# A nanobody against ribosomal protein uL24

The target is uL24, a protein of the large ribosomal subunit, from Chromohalobacter salexigens.

Target sequence: MRKIKRDDEVIVIAGKDKGKRGTIKRVLQDGCYVVSGVNMIKRHTKPNPMQGKQGGIVEREAPIHASNVAIFNQETGKADRVGFQIQEDGTKVRIYKSTQKQIDA

Starting nanobody: QVQLQESGGGLVQPGGSLRLSCTASESIDSLEIIGWYRQISGKERELVARIFIPVNLIDYSDSVKGRFTITRDNTKNTVYLQMNSLKRGDTAVYYCNAGYDWEDEENGIWGQGTQVTVSS

Backbone model:
Amino acid sequence: MRKIKRDDEVIVIAGKDKGKRGTIKRVLQDGCYVVSGVNMIKRHTKPNPMQGKQGGIVEREAPIHASNVAIFNQETGKADRVGFQIQEDGTKVRIYKSTQKQIDA
Amino acid sequence: QVQLQESGGGLVQPGGSLRLSCTASESIDSLEIIGWYRQISGKERELVARIFIPVNLIDYSDSVKGRFTITRDNTKNTVYLQMNSLKRGDTAVYYCNAGYDWEDEENGIWGQGTQVTVSS
Repeated sequence: MRKIKRDDEVIVIAGKDKGKRGTIKRVLQDGCYVVSGVNMIKRHTKPNPMQGKQGGIVEREAPIHASNVAIFNQETGKADRVGFQIQEDGTKVRIYKSTQKQIDA
Repeated sequence: QVQLQESGGGLVQPGGSLRLSCTASESIDSLEIIGWYRQISGKERELVARIFIPVNLIDYSDSVKGRFTITRDNTKNTVYLQMNSLKRGDTAVYYCNAGYDWEDEENGIWGQGTQVTVSS
């Protein structure tokens, strides 16, 4: 079971965007994330009429290393760690380590 | 679309080094992602190293960290993989892969591959 998943709210804990919060937009293979509103870049794209592209400046989130990101605990207002808990029915769920509450409620 | 040509594979003894090259048919700066994957016989292709070009973010698999280094030379449209401290488990076909959109991983462009064999 992965610690961080698509749609998790996270906070940047290192690098130029430290302190910014966002939602995991995409989990890339092998330990990189795209986080909404984090690591924004501008790219000039060229028109491509064959593909219906008009071109122009496009703003988008660039990837960030997973090590620079932590789960955000809204109850504490701080970065937290992901833990796991076996429920009474035997299912494994993710929890916030600081509060022991489920992430996926 | 970009075409990729790998070179530099061969036979090397354990502990040896090799440098792979991937030459692109267009500027590296036109790409969003370029890197190296490998296919060990009987296994699926796996990431080795990649560069997210616009942000110069380099990502290595855990199995090669500290031994392999990816670099680029934009004047030659070439990306290199320096492989040091090679082990028999590094024997694989190494593929260059590039893409115009890092969120569109399934539409990346592959080179034809170069064989690396680590054997005494």

The site spans strand and loop residues in three stretches of the target: R26 to V34, N39 to R43, and R60 to H65. Numbering is sequential along each chain, with no antibody scheme, and residues belong to the nanobody unless marked as the target's. None of these nanobodies has been made or assayed, so every structure and binding effect is a prediction.

## CDR2 and neighbouring CDR1

What does E32->D + L57->Y do to the starting design? The result is a poorer predicted binder, and the start remains the running best. E32 in CDR1 forms a salt bridge with target R60, while L57 in CDR2 rests against target P63, I64 and H65. The variant cannot be placed reliably, so either the shorter acid or the larger ring could be responsible.

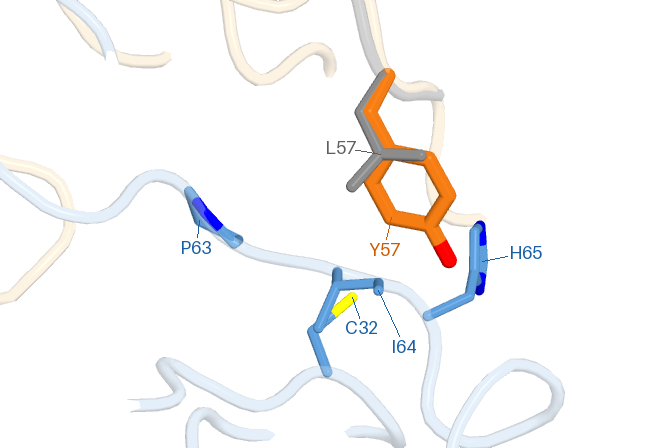
L57->Y laid onto the earlier pose near target C32, P63, I64 and H65, with the old side chain gray, the new one orange and target residues blue. Throughout, dashed lines are the polar contacts of just the one model drawn; some don't hold up in repeat predictions, and the text doesn't count them.

How about F52->D + V55->L, both in CDR2? This pair is expected to hurt. F52 lies against target L28 and P63, and V55 against target A62. Putting a charge on that nonpolar surface is plausibly costly, but the variant's pose is uncertain and the larger leucine may contribute.

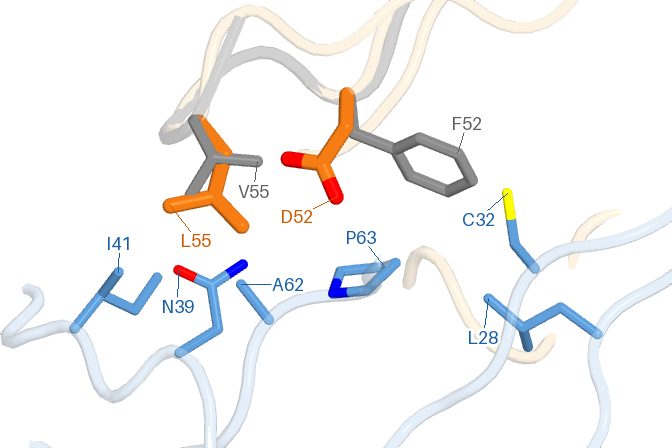
F52->D + V55->L laid onto the earlier pose, near target L28, A62 and P63.

## CDR2 around target D30

What happens with D59->G in CDR2? It gives a better predicted binder and becomes the running best. The aspartate sits against target C32, whereas glycine only grazes target D30. Nearby, R50 trades its hydrogen bond to the backbone of target Q29 for a salt bridge with target D30, and L57 reaches target C32. Removing the acid probably relieves crowding and charge repulsion, outweighing lost contacts such as that of P54 with target R43.

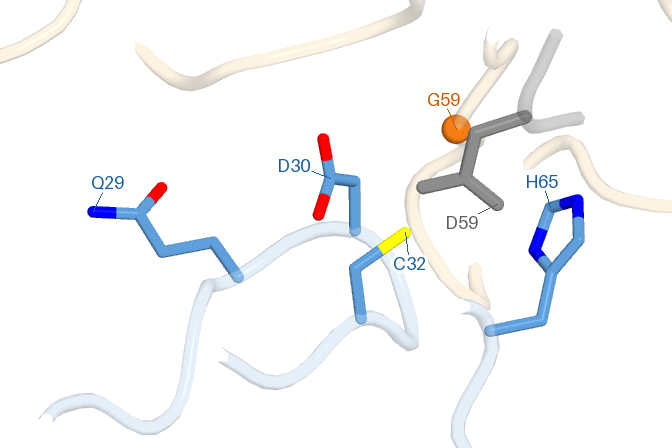
D59->G beside target Q29, D30, C32 and H65.

And G59->Y, at the same position? The replacement is expected to hurt, so glycine stays. The faint contact with target D30 gives way to a complex that cannot be modelled with confidence. Since glycine outperforms both aspartate and tyrosine, space here seems limited.

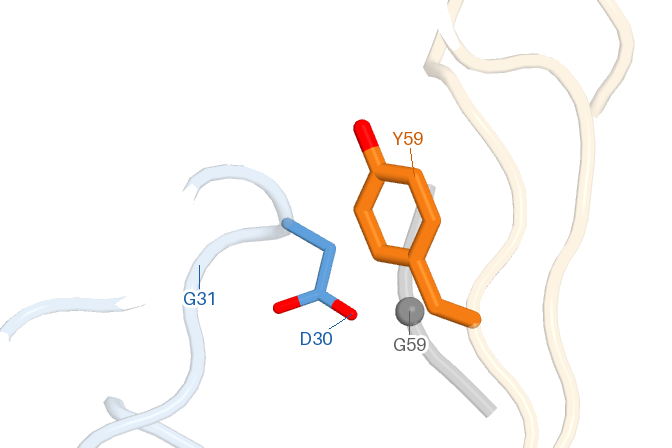
G59->Y near target D30 and G31.

Does F52->Y make a difference? It is expected to help, and the running best takes it on. Phenylalanine touches target L28 and P63. Tyrosine keeps the contact with target P63, leans against target D30 and hydrogen-bonds to it. The added hydroxyl appears to suit a spot where nonpolar surface meets an acidic side chain.

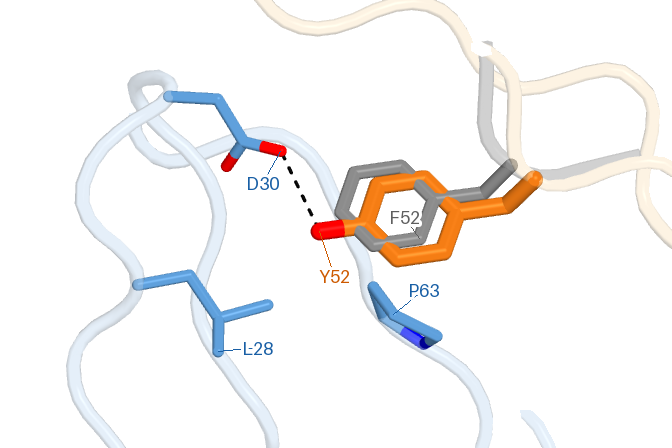
F52->Y with target L28, D30 and P63.

## The surface around target P63

What does L57->Y do by itself in this design? The variant is a much poorer predicted binder. Leucine nestles among target C32, P63, I64 and H65, and with tyrosine no dependable pose emerges. A long, rigid ring probably fits badly where the branched side chain sits.

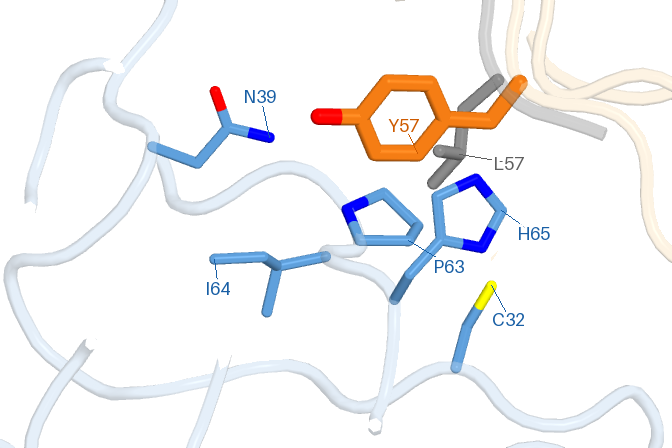
L57->Y near target C32, P63, I64 and H65.

What if the step is L57->Y + N107->H? This combination is expected to hurt badly. N107 in CDR3 only brushes target Q51, while L57 is well within the interface. The variant's placement is again uncertain, and since the tyrosine alone gives a large drop, histidine need not be the cause.

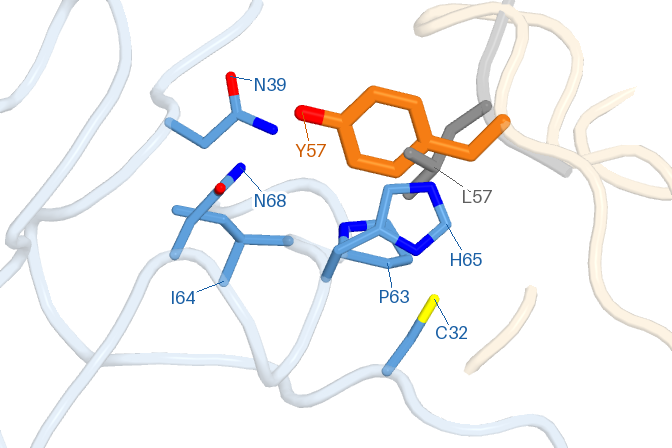
L57->Y, from the pair with N107->H, near target C32, P63, I64 and H65.

How does L57->Y + N107->S fare? It too is a far poorer predicted binder, though this time there is a pose to inspect. Y57 reaches only target P63, and S107 makes no lasting contact. V55 leaves target A62, and the backbone hydrogen bond between framework Y60 and target D30 disappears. E103 gains a backbone hydrogen bond to target R26, but the picture suggests a ring that unseats CDR2.

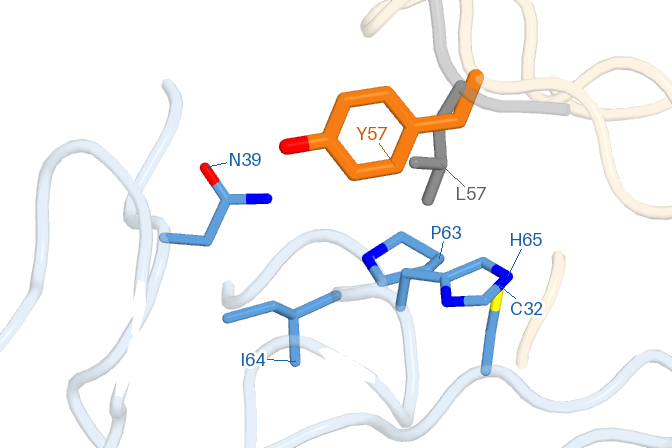
L57->Y, from the pair with N107->S, beside target C32, P63, I64 and H65.

What comes of Y52->F + Y100->D? The pair is expected to hurt. F52 contacts target L28, D30 and P63 but cannot make tyrosine's hydrogen bond, and E32 loses its salt bridge with target R60. Position 100 in CDR3 has no regular contact before or after. The missing hydroxyl fits the earlier comparison at position 52, although the new aspartate may also matter.

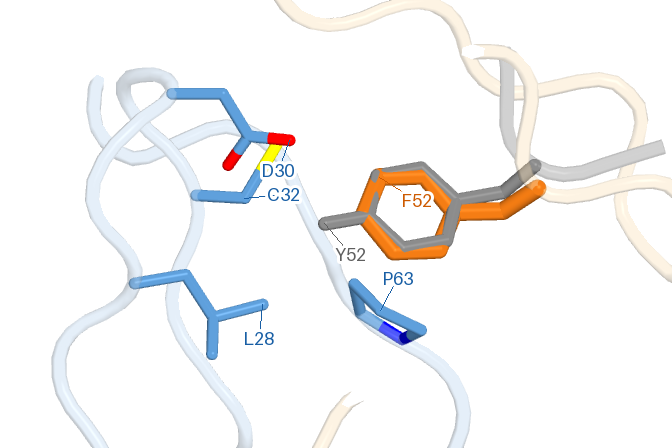
Y52->F, from the pair with Y100->D, near target L28, D30 and P63.

How does the interface respond to L57->W? Predicted binding is much poorer. In place of leucine's fit against target C32 and P63 to H65, there is no trustworthy pose. Tryptophan and tyrosine together suggest that this patch lacks room for a large aromatic side chain.

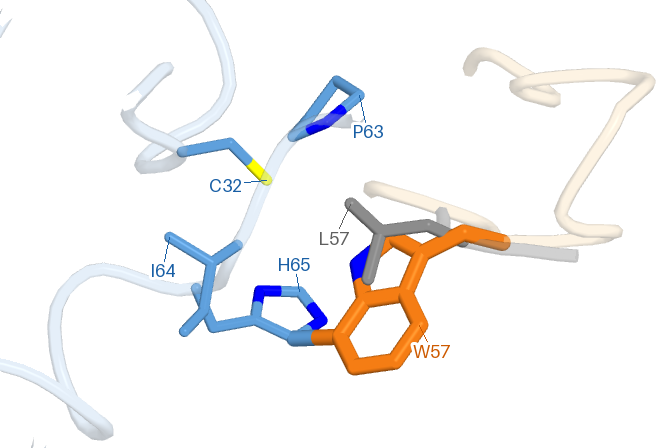
L57->W near target C32, P63, I64 and H65.

What follows from Y52->T? It is expected to hurt considerably. Threonine still touches target P63 but loses both the packing and the hydrogen bond with target D30, and Y60 loses its backbone bond there too. New contacts, including V55 with target I41 and E105 with target L28, do not compensate. A hydroxyl apparently needs the reach of the ring to be useful here.

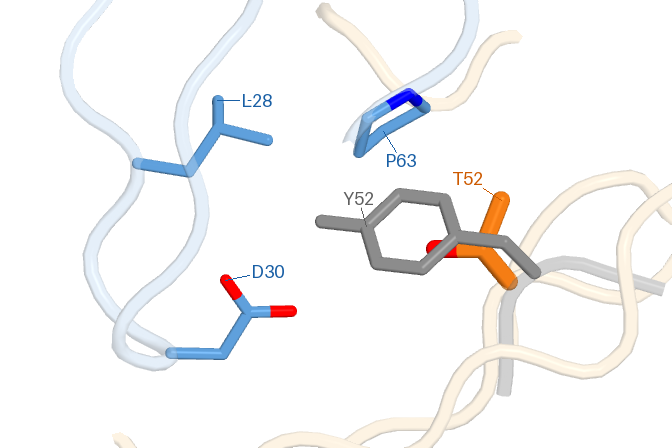
Y52->T with target L28, D30 and P63.

## Across the three CDR loops

What is the effect of D104->N + E105->L in CDR3? Predicted binding is about the same, and the running best stands. N104 loses the aspartate's faint contacts with target Q51 and K53. L105 gives up the salt bridge with target R26 and only skims that residue and target L28, while W102 gains a backbone hydrogen bond to target R26. The salt bridge may be worth little, or the new bond may offset its loss.

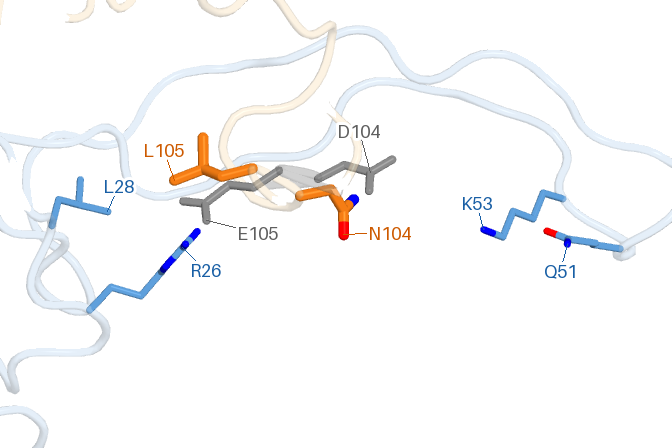
D104->N + E105->L near target R26, L28, Q51 and K53.

Back in CDR2, what does Y52->I bring? It yields a poorer predicted binder. Like threonine, isoleucine keeps target P63 but lets go of target D30, and the Y60 backbone bond is lost. E103 gains contacts with target R26, including a salt bridge, without making up the difference. Nonpolar character alone does not seem sufficient at position 52.

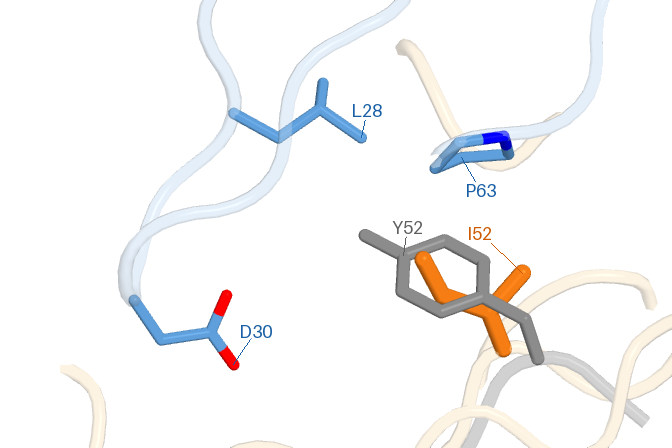
Y52->I with target L28, D30 and P63.

Where does E26->R + N107->Y lead? This step is expected to hurt. Position 26 in CDR1 stays clear of the target with either side chain, and Y107 loses only a glancing contact with target Q51. The contacts do not explain the drop.

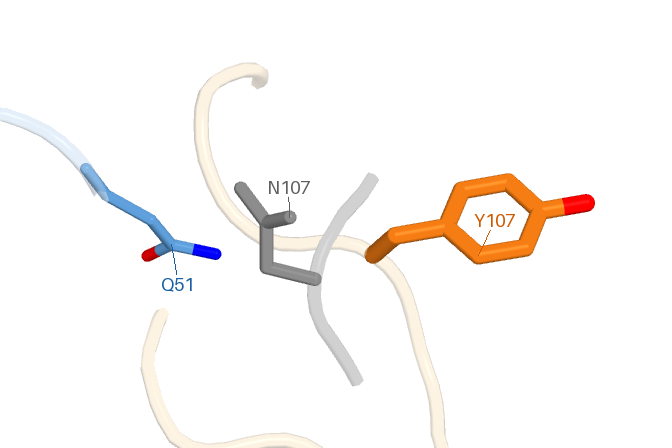
N107->Y, from the pair with E26->R, near target Q51.

What about I33->V + D101->W? Together they make a better predicted binder, and both enter the running best. Position 33 in CDR1 has no persistent target contact either way. In CDR3, D101 forms salt bridges with target K53 and R60, whereas W101 spreads over target I41, R60, E61, A62 and P63 and hydrogen-bonds to the backbone of target E61. W102 withdraws from target I41 and A62, and E32 loses its bridge with target R60. The broad tryptophan contact is a plausible source of the gain, though neither replacement is tried alone.

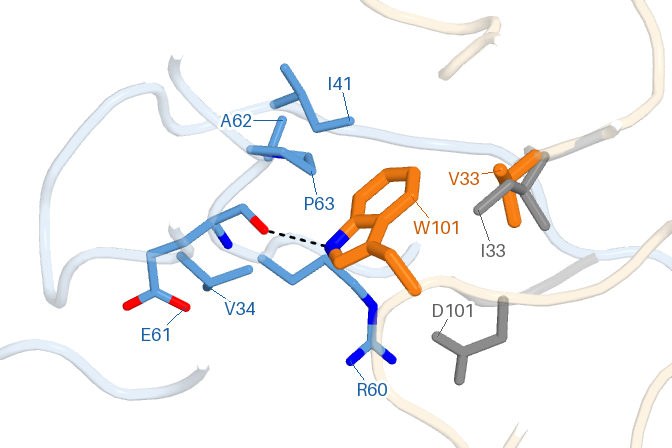
I33->V + D101->W, with the old binder laid onto the new pose, near target I41, R60, E61, A62 and P63.

Does I58->E in CDR2 change things? It is expected to make little difference and is not kept. I58 hydrogen-bonds to target H65 through its backbone, while E58 only lightly touches target C32 and H65. With no stable side-chain contact to lose, this position may be fairly tolerant.

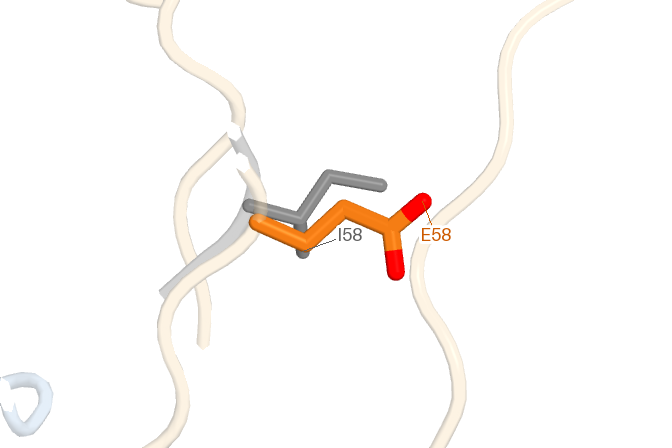
I58->E, with no target residue close enough to be drawn.

How does L31->W in CDR1 turn out? The variant is a poorer predicted binder. The backbone hydrogen bond from L31 to target R43 fades to a marginal contact, and W101 comes away from target R60. The larger ring may shift the loop and disturb neighbouring CDR3.

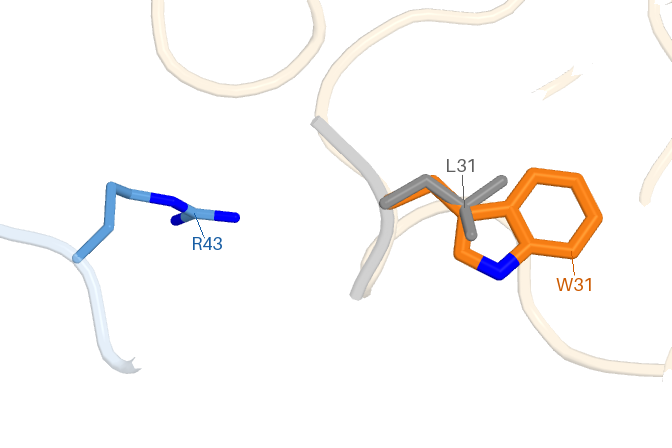
L31->W beside target R43.

What does R50->Y do in CDR2? It is expected to hurt greatly. Arginine forms a salt bridge with target D30, and the tyrosine variant has no reliable pose. The loss of the positive charge is a likely cause, though the ring's shape could also contribute.

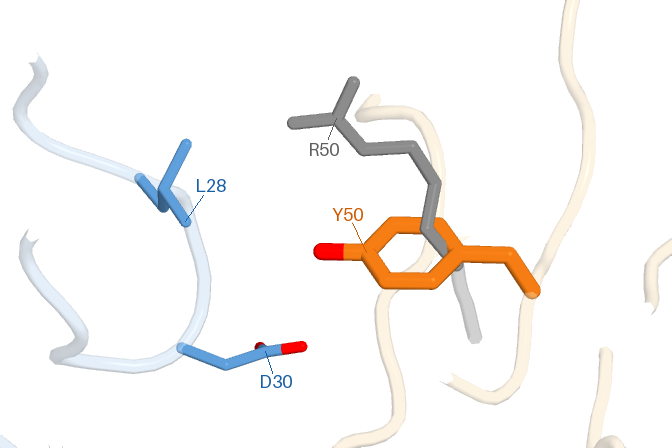
R50->Y near target L28 and D30.

## The whole interface

The best design overall carries I33->V + F52->Y + D59->G + D101->W. It is a far better predicted binder than the start, with a moderately confident modelled interface.

Final nanobody: QVQLQESGGGLVQPGGSLRLSCTASESIDSLEVIGWYRQISGKERELVARIYIPVNLIGYSDSVKGRFTITRDNTKNTVYLQMNSLKRGDTAVYYCNAGYWWEDEENGIWGQGTQVTVSS

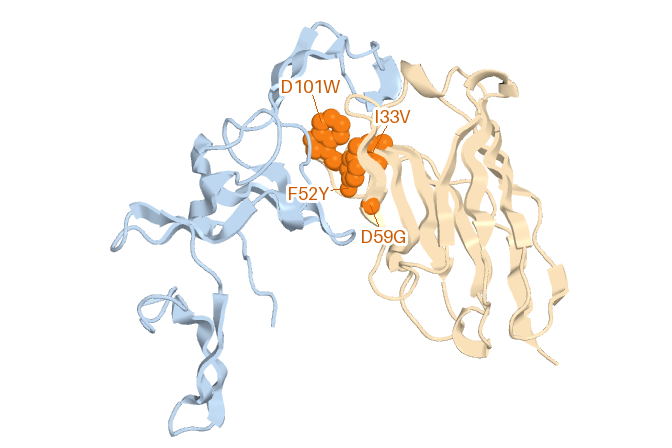
The final complex, with the target pale blue, the nanobody pale orange and side chains that differ from the start as orange spheres.

The predictions favor a binder that gathers around target D30. Position 50 needs a positive side chain such as arginine, and position 52 a tyrosine that can hydrogen-bond to that acid while covering target L28 and P63. Glycine does best of the residues tried at 59, next to the Y60 backbone bond.

On the adjoining surface, they favor leucine at 57 against target C32 and P63 to H65. Tryptophan at 101, tried only with valine at 33, covers target I41 and R60 to P63. P54 and V55 add nonpolar contacts, while L31 and E32 meet target R43 through a backbone hydrogen bond and a salt bridge.

The changes to avoid, by these predictions, are large aromatics at 31, 57 and 59, tyrosine at 50, and short side chains at 52. Positions 58, 104 and 105 appear more forgiving of the replacements tried.